# Side-chain swaps in a nanobody against a DUF3850 domain

The nanobody covers a largely positive surface of its target, a DUF3850 domain-containing protein. A lysine-rich strand near the N-terminus runs through the site, flanked by arginines and several hydrophobic side chains. All structures and binding effects described here are computed, not measured.

Target sequence: MKTHKIKLLLNFCDDVLSGDKRFEIRENDRGYQKGDRVVFQPYEPSDPFVKHPITDKVYEITYVLNGWGLKNGYVVFGIKEVKNDL

Starting nanobody: QVQLVESGGGLVQAGGSLRLSCAASGRPISLLIMGWYRQAPGKQRELVAAILFNGYTEYGDFVKGRFTISRGNAKNTVYLQMNSLSVEDTAVYYCAAIDIPGEITIGQPEGDYEYWGQGTQVTVSS

Predicted complex (target, then binder):
């Protein structure tokens, strides 16, 4: 099990936090696998230290899909919030 | 520039305890992701513990609840409390850090960390 800390554009942070956006599309340069964990760094090009409450949450990768019209080397992965203590 | 200085290593008998410290300078540790790695002679460097800015912690599988990473923000220092030590824990222990905006995968080899300490030797005698 690995934990990936990755950037998330600020304009997606509310939707991921609310549970409306439950997936990510990423280059699979980090070997994302079902069962891995994700922590998001809110990101804006003009302010890489921008704050968002999503930093208090941990997510788990629930499903990983490649192909189906994605660029080579890219995956879609599903996420759910981990309810356990940090 | 971030500089990391480890201390607290040394010789300890099996079953004993040791507390390592990593003093950071140049940036508050609240703006860093920090971890401890170790390397025994002839072995690959491996994750011991990591702590994110939000307090999330992760440990190498071999730790099995024996070690605890923590932060002392007032002293700008990260600690590794090591209990129930065995000879297999003998290694050089390194402190590592990366700035918060950086992306990192915890639990893989050290390629993502930007800053490294010089290391502190831990030797466990039977």
């Amino acid at each position: 099990m690995k934990t990936h800390k990755i950037k998330l554009l600020l304009n997606f942070c509310d939707d991921v936090l609310s549970g409306d956006k439950r997936f990510e599309i990423r280059e699979n340069d980090r070997g994302y696998q079902k069962g891995d964990r994700v922590v998001f760094q809110p990101y804006e090009p003009s302010d890489p230290f921008v704050k968002h409450p999503i930093t208090d949450k941990v997510y788990e990768i629930t499903y990983v899909l490649n192909g189906w019209g994605l660029k080579n080397g890219y995956v879609v992965f599903g996420i759910k919030e981990v309810k356990n203590d940090l | 520039q971030v500089q990391l200085v480890e201390s607290g290593g040394g010789l300890v008998q099996a079953g004993g305890s040791l507390r390592l410290s990593c003093a950071a300078s140049g940036r508050p540790i609240s703006l860093l992701i920090m971890g401890w790695y170790r390397q025994a002679p002839g072995k690959q460097r491996e994750l011991v513990a990591a702590i994110l800015f939000n307090g999330y912690t992760e440990y190498g599988d071999f730790v099995k609840g024996r070690f605890t990473i923590s932060r002392g923000n007032a002293k700008n220092t990260v600690y590794l409390q090591m209990n129930s030590l065995s000879v297999e824990d003998t290694a050089v222990y390194y402190c590592a850090a990366i700035d918060i905006p950086g992306e990192i995968t915890i639990g893989q080899p050290e390629g993502d960390y930007e800053y490294w300490g010089q290391g502190t030797q831990v030797t466990v005698s039977s």

Residues are numbered sequentially along each chain, not by an antibody scheme. In the binder's CDR3 loop, Ile104 and Ile106 pair backbone to backbone with target Lys5 and Thr3, while Glu103 and Asp112 form salt bridges with target Arg26 and Arg30. CDR2 rests against target Val39, Thr55, Val58 and Leu86.

## Pro101Tyr

In a word, the prediction for Pro101Tyr is better. The CDR3 proline lies against target Pro48 and Phe49, whereas tyrosine touches only Phe49. Pairing two aromatic rings may be worth more than the lost contact. The swap is kept.

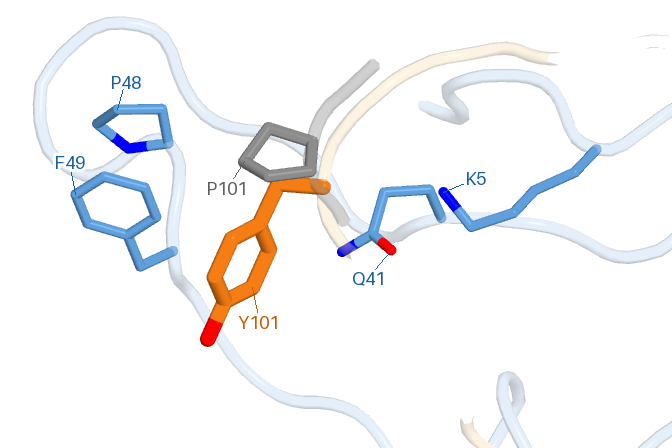
Pro101Tyr, with the old side chain gray, the new one orange, and target Lys5, Gln41, Pro48 and Phe49 blue. Each close-up shows one of several predicted models, with close polar atoms joined by dashes; only those that persist from model to model count as bonds in the text.

## Tyr101Phe, Glu103Asp and Thr105Asp

This design's predicted grip is looser than that of the best design so far. Binder Phe101 reaches target Pro48 as well as Phe49, and Asp103 and Asp105 gain salt bridges to target Lys7 and Arg30, respectively. These seemingly favorable contacts do not explain the decline. All three swaps are dropped.

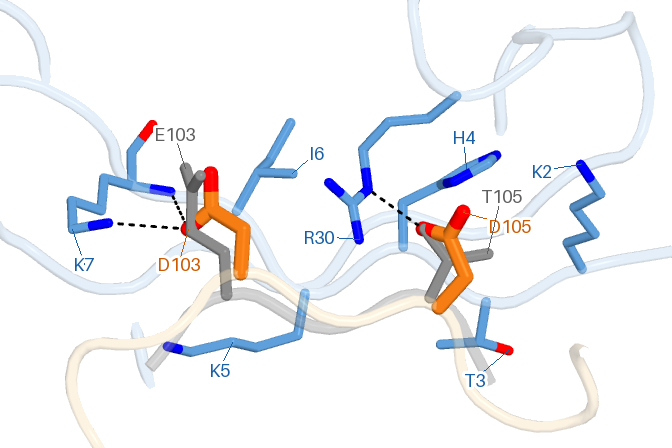
Glu103Asp and Thr105Asp beside target His4, Ile6, Lys7 and Arg30.

## Tyr101Ala, Gly102Ser and Thr105Asp

Set against the best design so far, this one is far inferior in modelled binding. Binder Ser102 keeps the backbone hydrogen bond to target Lys5, and Asp105 pairs with target Arg30, but Ala101 scarcely reaches target Phe49. Losing the ring is a plausible cost, though the swaps cannot be judged separately. None is kept.

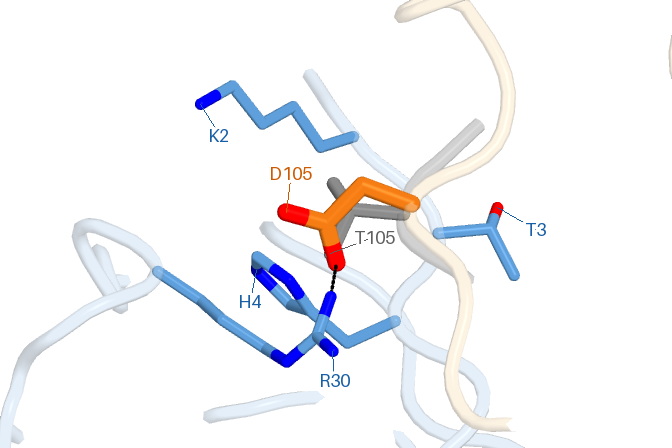
Thr105Asp with target Lys2, Thr3, His4 and Arg30.

## Ile106Arg

The predicted interaction suffers greatly with Ile106Arg. The isoleucine's backbone pairs with target Thr3, but the variant has no reliable placement on the target. A positive charge may be unwelcome along this lysine-rich strand. Isoleucine stays.

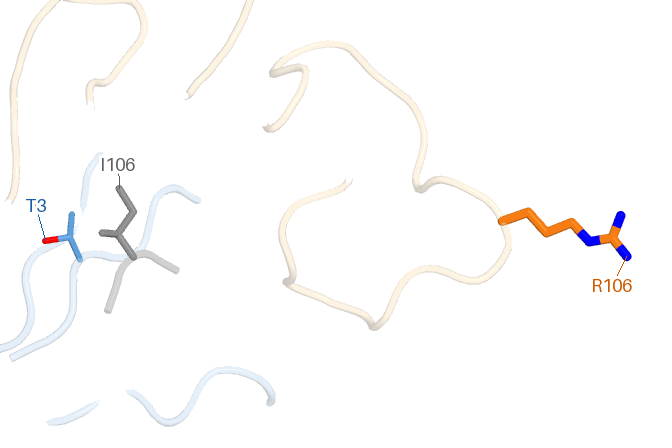
Ile106Arg laid onto the earlier design's pose, beside target Thr3.

## Asp112Phe

Computed binding with Asp112Phe trails far behind the best design so far. Phenylalanine cannot replace the aspartate's salt bridge to target Arg30. That is a likely cause, although the variant's bound arrangement is uncertain. Aspartate stays.

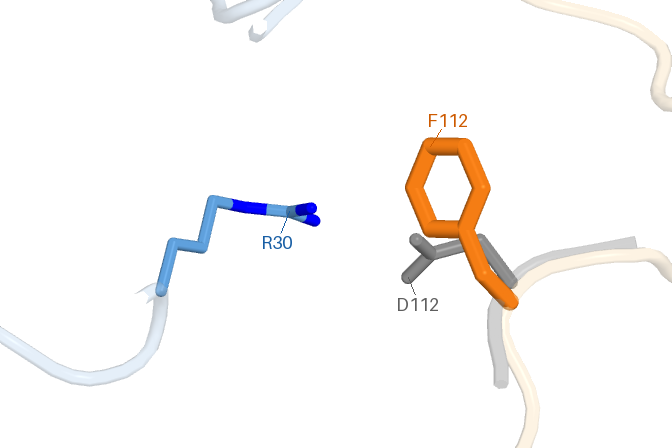
Asp112Phe laid onto the earlier design's pose, beside target Arg30.

## Tyr101Arg

The prediction for Tyr101Arg is, in short, far worse. The ring that lies against target Phe49 gives way to a flexible, positive side chain, probably a poor partner for it. No dependable pose emerges to confirm this, and tyrosine is retained.

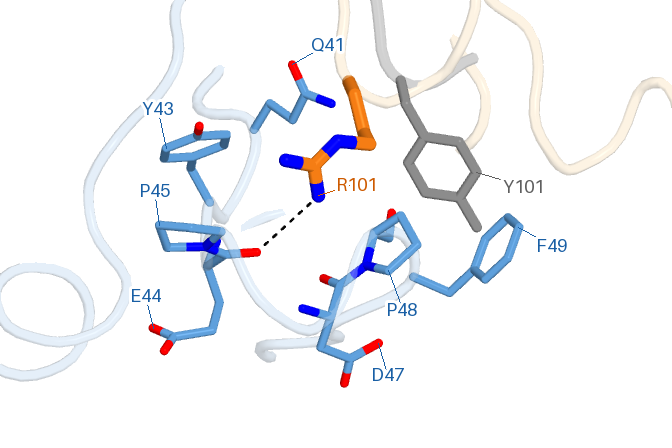
Tyr101Arg near target Gln41, Asp47, Pro48 and Phe49.

## Ile33Asp

With Ile33Asp, the expected grip is tighter than before. The CDR1 isoleucine only leans on target Lys5. Aspartate keeps that contact and adds a salt bridge, so matching the lysine's charge probably accounts for the gain. Elsewhere, binder Glu103 regains its starting salt bridge to target Arg26, and Ile106 settles against target Thr3. Asp33 is carried forward with Tyr101.

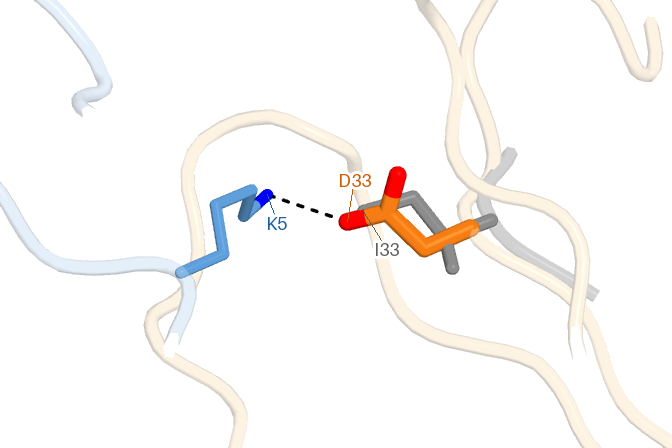
Ile33Asp beside target Lys5.

## Tyr101Phe, Thr105Asp and Ile106Phe

Compared with the best design so far, this combination has far inferior predicted binding. Both phenylalanines preserve the earlier contacts, and binder Asp105 gains a salt bridge to target Arg30. However, binder Asp112 and Glu103 lose their bridges to target Arg30 and Arg26, and Phe53 leaves target Lys5. A local gain can apparently be outweighed by losses elsewhere. The swaps are discarded.

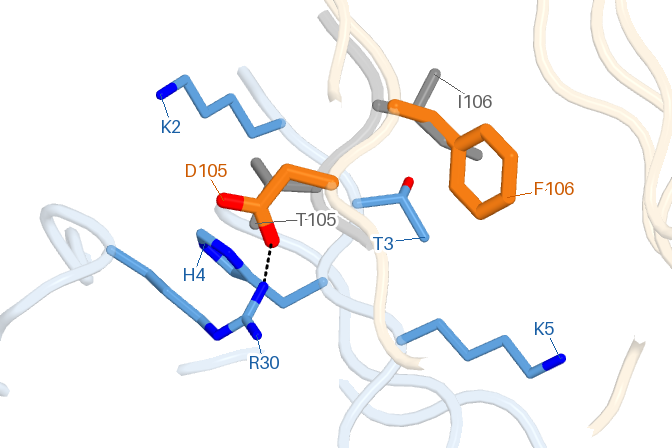
Thr105Asp and Ile106Phe with target Thr3, His4, Lys5 and Arg30.

## Gly102Lys, Ile104Phe and Thr105Val

The modelled interaction suffers with these swaps. Binder position 102 loses its backbone hydrogen bond to target Lys5, while Phe104 maintains the strand pairing. Valine fits where threonine did but, lacking a hydroxyl, gives up the hydrogen bonds to target His4 and Arg30. The lost bonds may explain the result, though no single swap can be blamed. The set is dropped.

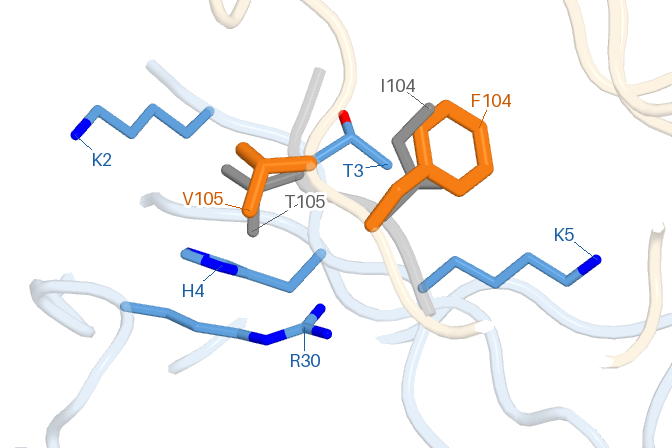
Thr105Val and Ile104Phe with target Lys2, His4, Lys5 and Arg30.

## Gln108Asp

Predicted binding with Gln108Asp resembles that of the best design so far. Glutamine's packing against target Lys2 is exchanged for a salt bridge, which may only just repay the cost of drawing two charges out of water. The swap is not adopted on its own.

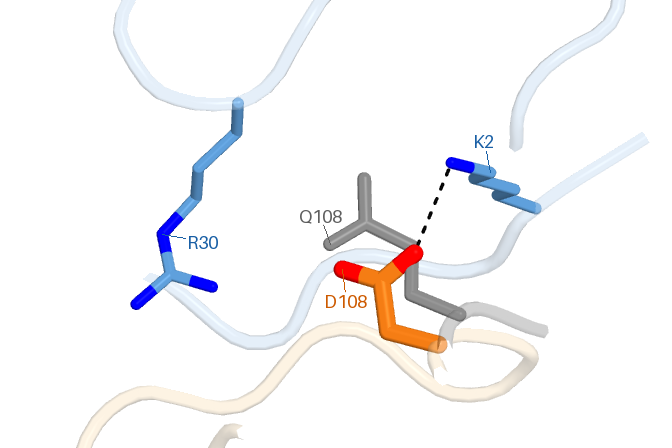
Gln108Asp with target Lys2 and Arg30.

## Gly102Lys, Gly107Asp and Gln108Asp

One word sums up this prediction: better. Binder Gly107 only grazes target Lys2, whereas Asp107 rests against it and hydrogen-bonds to the backbone of target Thr3. Asp108 both touches target Lys2 and pairs with its charge, and Lys102 keeps the backbone bond to target Lys5. Fuller engagement of the strand's beginning may help, but the credit belongs to the group. All three swaps are carried forward.

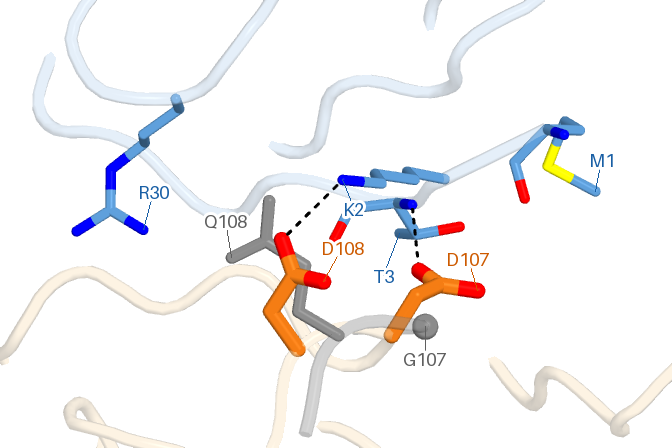
Gly107Asp and Gln108Asp with target Met1, Lys2, Thr3 and Arg30.

## Ile100Val

The Ile100Val design's computed grip is no tighter or looser than before. Either residue bonds to target Lys5 through its backbone, which presumably makes one carbon fewer unimportant. Binder Phe53 also picks up a contact with target Val39. Isoleucine stays.

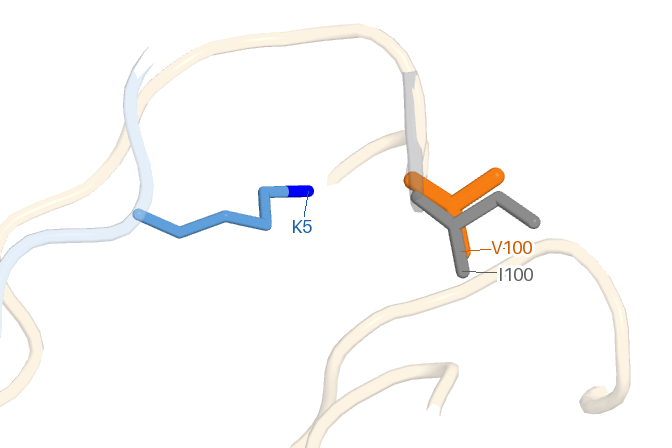
Ile100Val beside target Lys5.

## Asn54Asp

Against the best design so far, Asn54Asp is predicted to be far inferior. The CDR2 asparagine hydrogen-bonds to the backbone of target Thr55 and touches target Leu86. Aspartate has a similar shape but lacks the amide's hydrogen-bond donor, a possible cause that the variant's uncertain pose cannot confirm. Asparagine stays.

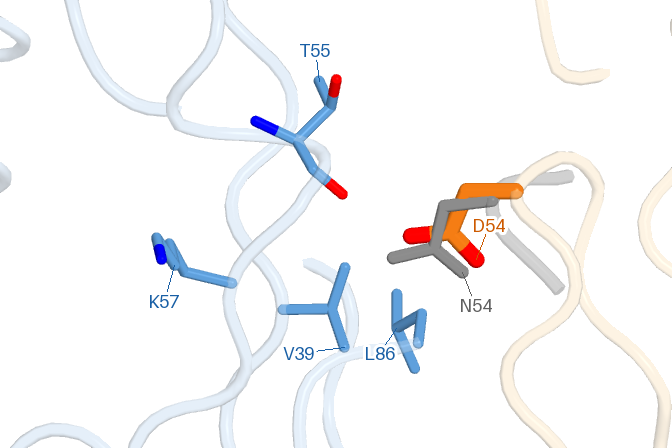
Asn54Asp laid onto the earlier design's pose, near target Val39, Thr55, Lys57 and Leu86.

## Ile104Leu

The predicted interaction is essentially unaffected by Ile104Leu. Both isomers lie against target Lys5 and pair with its backbone, so the position of the branch seems to matter little. Isoleucine is retained.

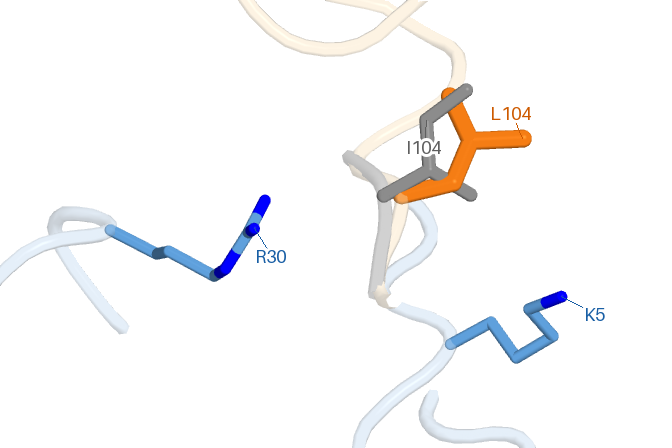
Ile104Leu with target Lys5 and Arg30.

## Asp107Ser

Expected binding with Asp107Ser is close to that of the best design so far. Serine still touches target Lys2 but loses the hydrogen bond to target Thr3. Binder Asp108 also loses its salt bridge, and Asn54 its contact with target Leu86. The contacts do not explain why this costs so little. Aspartate stays.

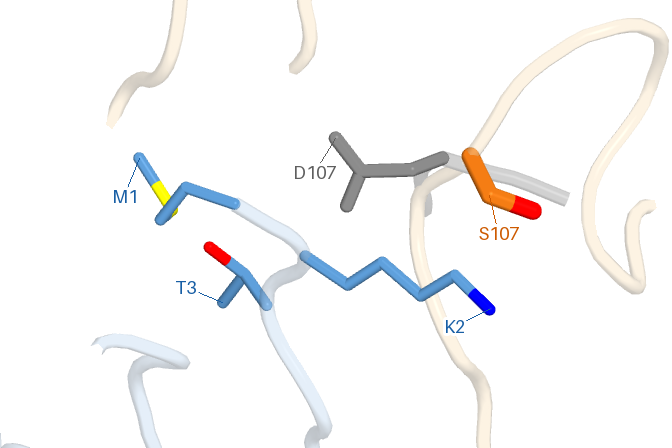
Asp107Ser with target Met1, Lys2 and Thr3.

## Tyr101Phe

In a word, the predicted effect of Tyr101Phe is neutral. Phenylalanine still meets target Phe49, adding contact with target Pro48 and a backbone bond to target Lys7. Elsewhere CDR2 gains packing, while binder Tyr56 and Glu103 lose polar links to target Thr3 and Arg30. The ring, more than the hydroxyl, appears to be what counts. Tyrosine stays.

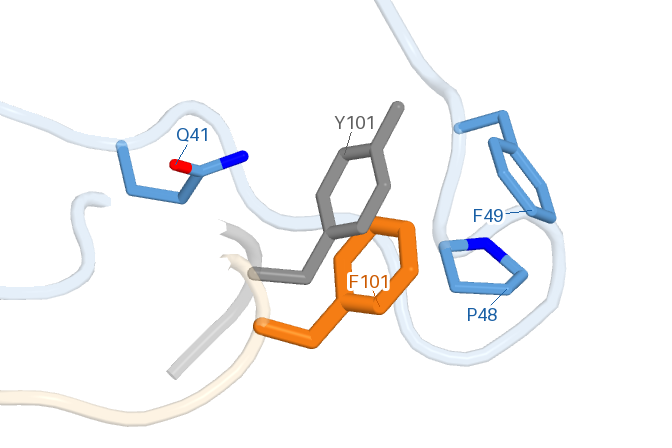
Tyr101Phe with target Gln41, Pro48 and Phe49.

## Glu103Trp

With Glu103Trp, the modelled grip is far looser than before. Glutamate bridges target Arg26 and Arg30 and hydrogen-bonds to the backbone of target Lys7. Tryptophan removes the charge and adds bulk, either of which could be responsible, and the variant cannot be placed with confidence. The swap is rejected.

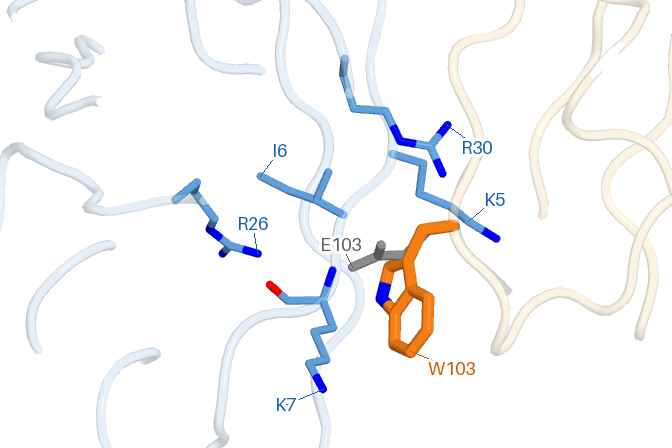
Glu103Trp among target Lys5, Ile6, Lys7, Arg26 and Arg30.

## Ile33Asp, Pro101Tyr, Gly102Lys, Gly107Asp and Gln108Asp together

The best design overall carries these five swaps. It is predicted to bind far better than the starting nanobody, and its interface is modelled with confidence.

Final sequence: QVQLVESGGGLVQAGGSLRLSCAASGRPISLLDMGWYRQAPGKQRELVAAILFNGYTEYGDFVKGRFTISRGNAKNTVYLQMNSLSVEDTAVYYCAAIDIYKEITIDDPEGDYEYWGQGTQVTVSS

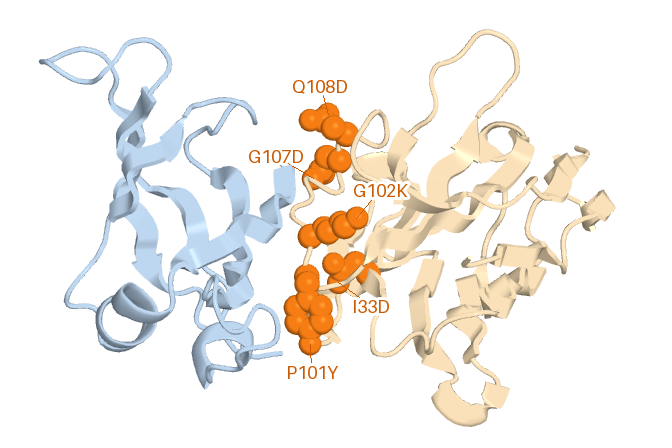
The whole final complex, with the target pale blue, the binder pale orange and the side chains that differ from the start as orange spheres.

The predictions favor a binder whose CDR3 backbone pairs with the target's N-terminal strand, with acidic side chains meeting the surrounding positive charges. Binder Asp33 serves target Lys5, Glu103 serves target Arg26 and Arg30, and Asp112 also meets that Arg30. Aspartates at 107 and 108 are favored in a group with Lys102, although serine does about as well at 107.

The favored binder also has tyrosine or phenylalanine at 101 against target Phe49, isoleucine or leucine at 104, threonine at 105, isoleucine at 106 and asparagine at 54. The predictions argue against arginine at 101 or 106 and against bulky aromatics in place of the acids at 103 and 112. Nor is negative charge useful everywhere: aspartate at 54 fares badly, as does every combination containing aspartate at 105.